An aspartate on one strand of the Listeria head-tail adaptor protein lay where all three binding loops of a nanobody met. Around it, this target offered a mixture of charged and hydrophobic side chains. All structures and outcomes below were computed rather than measured, so they are plausible but untested predictions.

Target sequence: MQKVNHDYFNDGVLYYGALKTVRDDNRKRSEDVFIEQGKLFYQEMSVREQDYMLVNAIGGNLTLKIKTPYRKEAQVYQKVKIGTDIYDVITIDPDRNIRLFWYLEKSGDDNE

Starting nanobody: EVQLVESGGGVVQPGGSLRLSCAASGFTLSKFSTYWYRQAAGIERELIARIFSSGATIYVDSVKGRFTISRDNSENTMYLQMNSLRAEDTGLYYCAKDRVSQNTGTVILIWGQGTLVTVSS

Numbering runs sequentially along each chain rather than by an antibody scheme. Each step made substitutions in the template, meaning the best nanobody so far, and was ranked against it.

Step 1, Ala56Gln/Val107Tyr/Leu109Ser, ranked far lower. The binder's Ala56 in CDR2 had rested on target Gly59, while Val107 and Leu109 in CDR3 covered target Leu19. The variant could not be placed reliably. Crowding at two positions and lost hydrophobic surface at the third were possible causes.

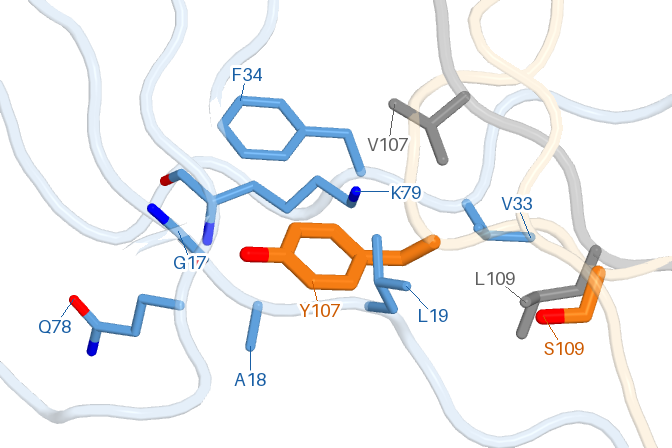
Val107Tyr/Leu109Ser overlaid on the template's pose near target Leu19, Val33 and Lys79, with old side chains gray, new ones orange and target residues blue. Here and below, any dashes link polar atoms that lie close in one sampled model; the text follows the consensus of the predictions, so the two can differ.

Step 2, Gln102Asn, also ranked far lower. This CDR3 glutamine had hydrogen-bonded to the backbone of target Ile86 and Ser107, and no dependable pose emerged without it. Asparagine has the same amide but is one carbon shorter, so reach probably mattered.

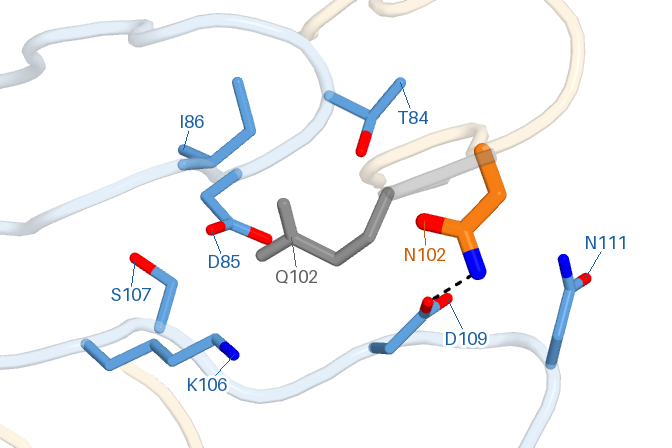
Gln102Asn beside target Thr84, Ile86 and Ser107.

In step 3, Ser33Ala/Gln102Arg ranked far below the template. It removed the CDR1 hydroxyl that bonded to target Asp88 and again replaced the glutamine, leaving the pose uncertain. Arginine has ample length but cannot accept hydrogen bonds as an amide does, although its effect was not isolated.

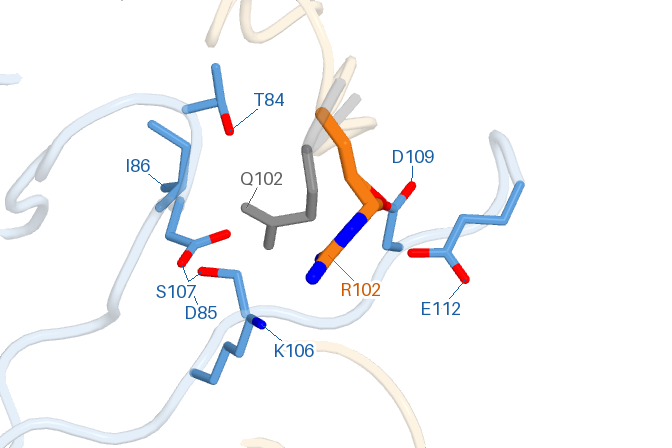
Gln102Arg among target Asp85, Ile86, Ser107 and Asp109.

Arg50Thr/Gly105Tyr ranked lower in step 4. The binder's Arg50 in CDR2 had formed a salt bridge with target Asp88, and the Gly105 backbone in CDR3 had bonded to target Lys81. With no trustworthy pose, either the lost charge or the added bulk could have been responsible.

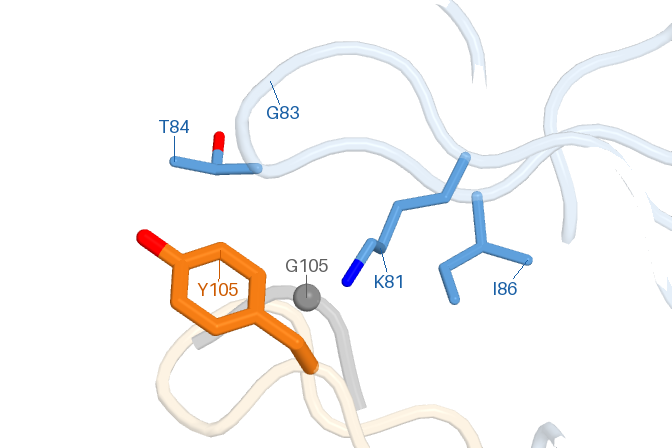
Gly105Tyr near target Lys81, Thr84 and Ile86.

Step 5 tried Ser33Tyr/Arg50Gly, which ranked much lower. Both original side chains had engaged target Asp88, and the variant found no reliable placement. A large ring beside a newly emptied space may have disrupted that polar cluster. The starting nanobody remained the template.

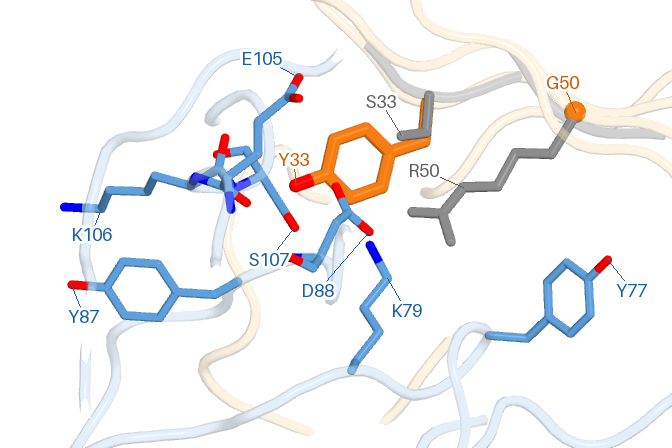
Ser33Tyr/Arg50Gly overlaid on the template's pose near target Lys79, Asp88 and Glu105.

Phe52Leu, in step 6, ranked far higher and became the template. The CDR2 phenylalanine had lain against target Asp88, Val89, Ile90 and Glu105, and leucine kept these contacts except Val89. Nearby, the binder's Leu47 and Arg50 reached target Gln78 and its Ser54 met target Gly60, although its Arg99 lost a salt bridge to target Asp110. The smaller hydrophobic side chain probably let CDR2 settle more comfortably.

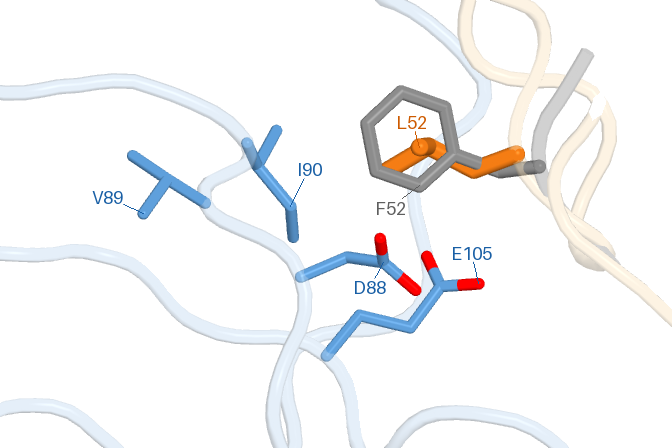
Phe52Leu against target Asp88, Val89, Ile90 and Glu105.

Step 7, Ser53Met/Gly55Glu, ranked about level and was not kept. In CDR2, Met53 bonded to target Glu105 through its backbone, where serine had made only slight contact. Glu55 merely grazed target Gly59, as glycine had. Neither new side chain appeared to add much.

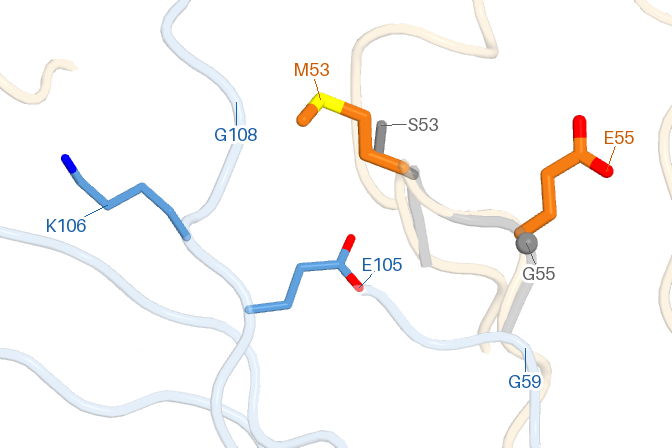
Ser53Met/Gly55Glu near target Gly59 and Glu105.

In step 8, Ser33Ala/Ile108Ser ranked higher and was carried forward. Alanine gave up the hydrogen bond to target Asp88, and serine in CDR3 gave up isoleucine's packing against target Asp32 and Val33. Elsewhere, the binder's Tyr35 gained a hydrogen bond to target Lys79, and its Arg50 gained one to the backbone of target Val76. Smaller side chains may have allowed this rearrangement, but neither substitution could be credited alone.

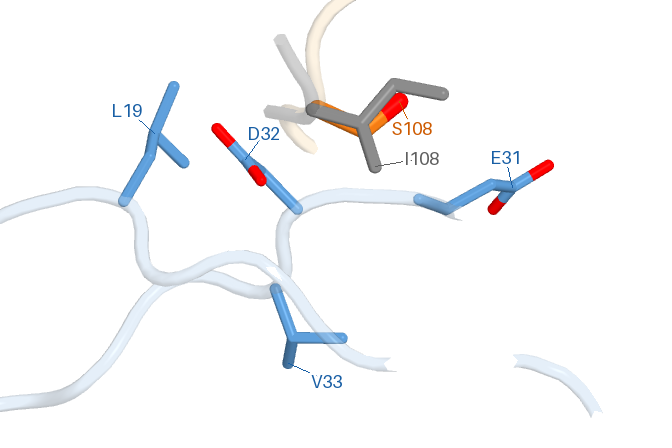
Ile108Ser beside target Leu19, Asp32 and Val33.

Ile58Leu/Asn103Gln/Thr106Val ranked higher in step 9 and became the template. Leu58 in CDR2 lay against target Val76 and Tyr77, as isoleucine had. In CDR3, the longer Gln103 reached a hydrogen bond with target Asn111, Val106 made no lasting contact, and neighbouring Val107 gained packing against target Lys79. The new bond or a subtler fit of the leucine could have explained the gain.

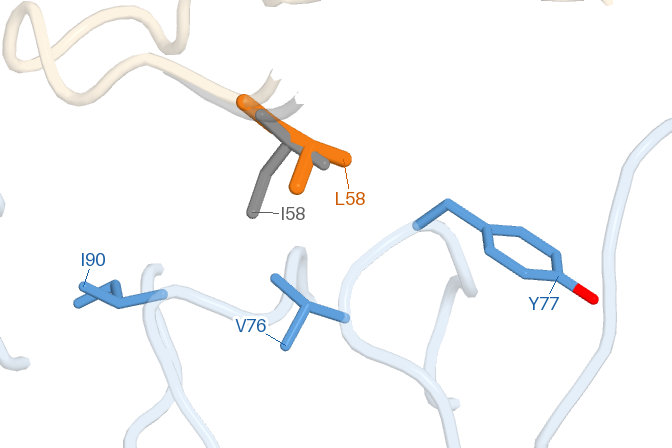
Ile58Leu near target Val76, Tyr77 and Ile90.

Step 10, Ser101Asp/Thr104Leu, left the ranking essentially unchanged and was set aside. Aspartate kept the CDR3 serine's hydrogen bond to target Asn111 but brought a negative charge near target Asp109. Leucine, like threonine, only brushed target Thr84, so its extra hydrophobic surface apparently found little to cover.

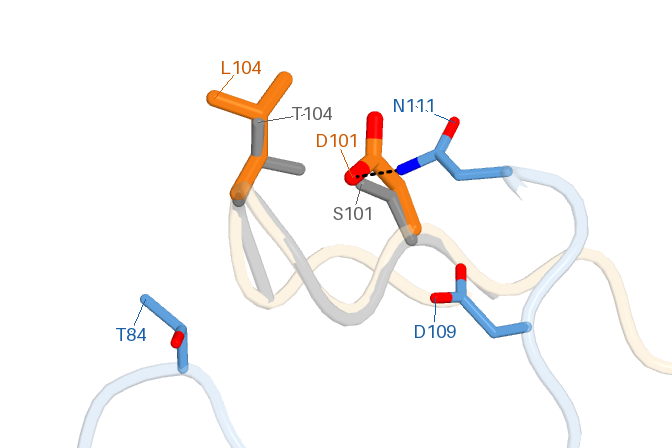
Ser101Asp/Thr104Leu near target Thr84, Asp109 and Asn111.

With Lys31Leu/Ser101Leu/Leu109Arg, step 11 ranked lower. Position 31 in CDR1 stayed at the margin. Leu101 exchanged a hydrogen bond for packing against target Asp110 and Asn111, and Arg109 still lay on target Leu19 and Asp32. The binder's Tyr35 and Gln103 also lost their hydrogen bonds, so a thinner polar network may have been the cost.

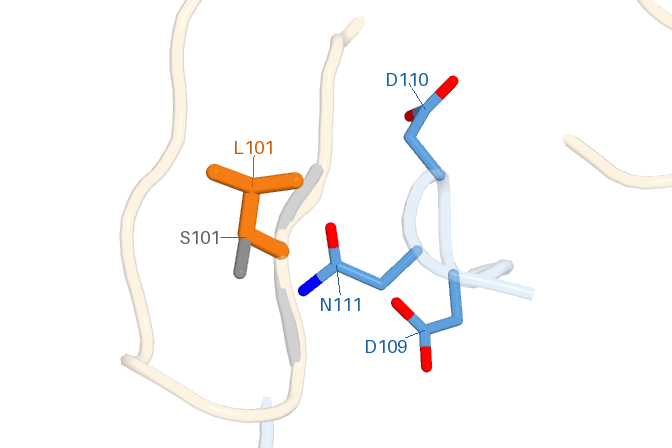
Ser101Leu beside target Asp109, Asp110 and Asn111.

Tyr35Asp alone ranked lower in step 12. The CDR1 tyrosine had bonded to target Lys79, whereas aspartate made no stable contact, and the binder's Arg50 lost its bonds to the backbone of target Val76 and Val89. An acid might seem a natural partner for lysine, but this one was probably too short to reach it.

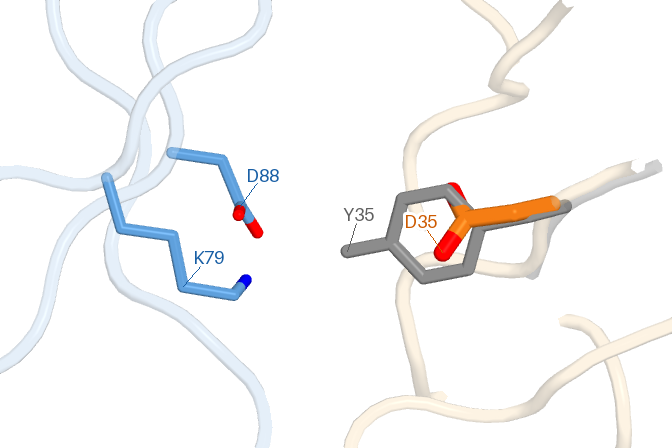
Tyr35Asp near target Lys79 and Asp88.

Step 13, Leu58Ile/Asp98Lys/Val107Ile, ranked far lower. Asp98 in CDR3 had formed a salt bridge with target Lys79, despite lying near target Asp88. Reversing its charge plausibly turned that bridge into a repulsion. However, the pose was unresolved, and the two milder hydrophobic substitutions may also have contributed.

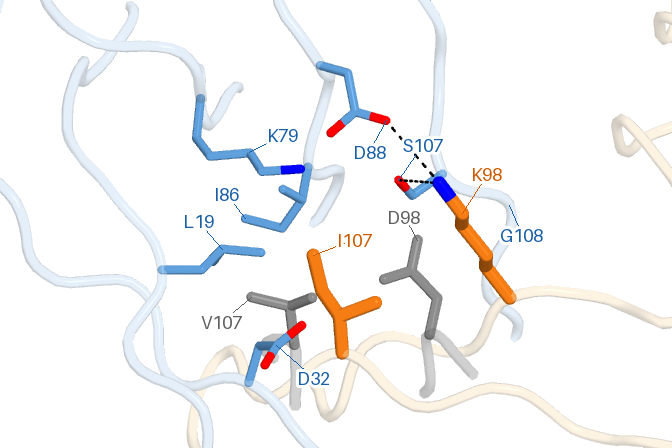
Asp98Lys/Val107Ile near target Leu19, Lys79 and Asp88.

Lys97Arg/Val107Leu ranked about the same in step 14, so the template stood. Arginine preserved the CDR3 salt bridge to target Asp110. Leucine retained valine's contacts with target Leu19, Phe34 and Lys79 and extended to Lys81 and Ile86. Both kept the original chemistry, and the added contacts brought no evident benefit.

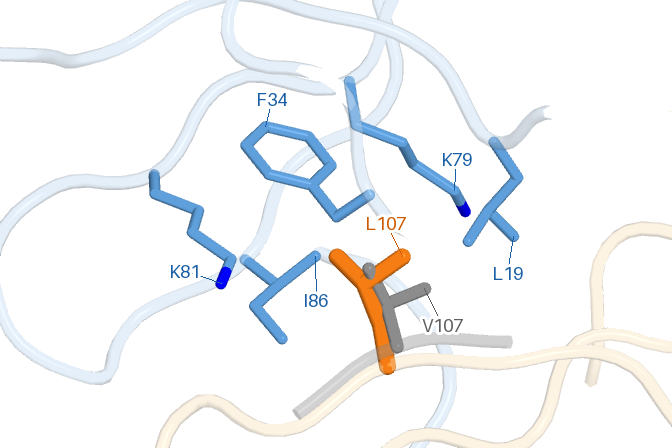
Val107Leu among target Leu19, Phe34, Lys79, Lys81 and Ile86.

In step 15, Thr34Ser/Val107Ala/Leu109Arg ranked lower. The binder's position 34 had no regular contact before or after. Ala107 made a backbone hydrogen bond with target Phe34 but lost valine's packing, Arg109 kept leucine's neighbours, and the binder's Tyr35 lost its bond to target Lys79. Poorer hydrophobic cover of target Leu19 was a plausible cause.

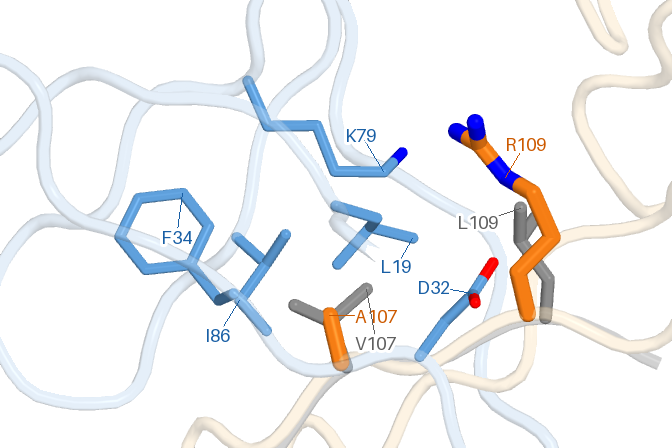
Val107Ala/Leu109Arg near target Leu19, Asp32 and Phe34.

Step 16, Leu58Ile/Val100Lys, ranked far below the template. Ile58 lost leucine's contact with target Val76 and Tyr77. Val100 in CDR3 had nestled against target Ile86, Ser107 and Gly108, whereas lysine formed a salt bridge with target Asp88 but also approached the positive target Lys79. The binder's Gln102 lost its bond to target Ser107. These disturbances probably outweighed the new bridge, though the substitutions were not separated.

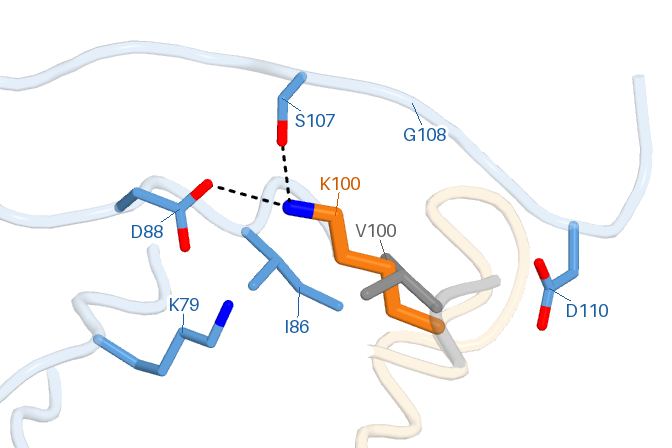
Val100Lys among target Lys79, Ile86, Asp88 and Ser107.

The best design was the template from step 9, which carried Ser33Ala/Phe52Leu/Ile58Leu/Asn103Gln/Thr106Val/Ile108Ser. It ranked far higher than the start and had a confidently predicted interface.

Final nanobody: EVQLVESGGGVVQPGGSLRLSCAASGFTLSKFATYWYRQAAGIERELIARILSSGATLYVDSVKGRFTISRDNSENTMYLQMNSLRAEDTGLYYCAKDRVSQQTGVVSLIWGQGTLVTVSS

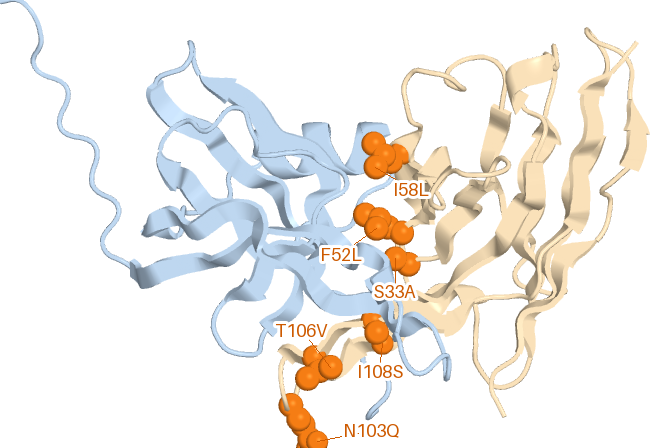
The final complex, with the target pale blue, the binder pale orange and side chains that differ from the start as orange spheres.

The predictions favored a binder with Gln102 reaching the backbone of target Ile86 and Ser107, supported by medium-sized aliphatic side chains. Leu52 against target Ile90 had the clearest evidence. The others were Leu58 on target Val76 and Tyr77, Val100 on target Ile86, and valine or leucine at 107 with Leu109 over target Leu19. The favored polar contacts paired the binder's Tyr35 and Asp98 with target Lys79, lysine or arginine at 97 with target Asp110, Ser101 and Gln103 with target Asn111, and Arg50 with the target backbone. Small residues at binder positions 33 and 108 did well together.

The predictions disfavored asparagine at 102, aspartate at 35 and the bulkier phenylalanine at 52. Less certainly, because the substitutions came in groups, they also argued against removing Arg50, placing lysines near target Lys79, using alanine or tyrosine at 107, and making position 109 polar.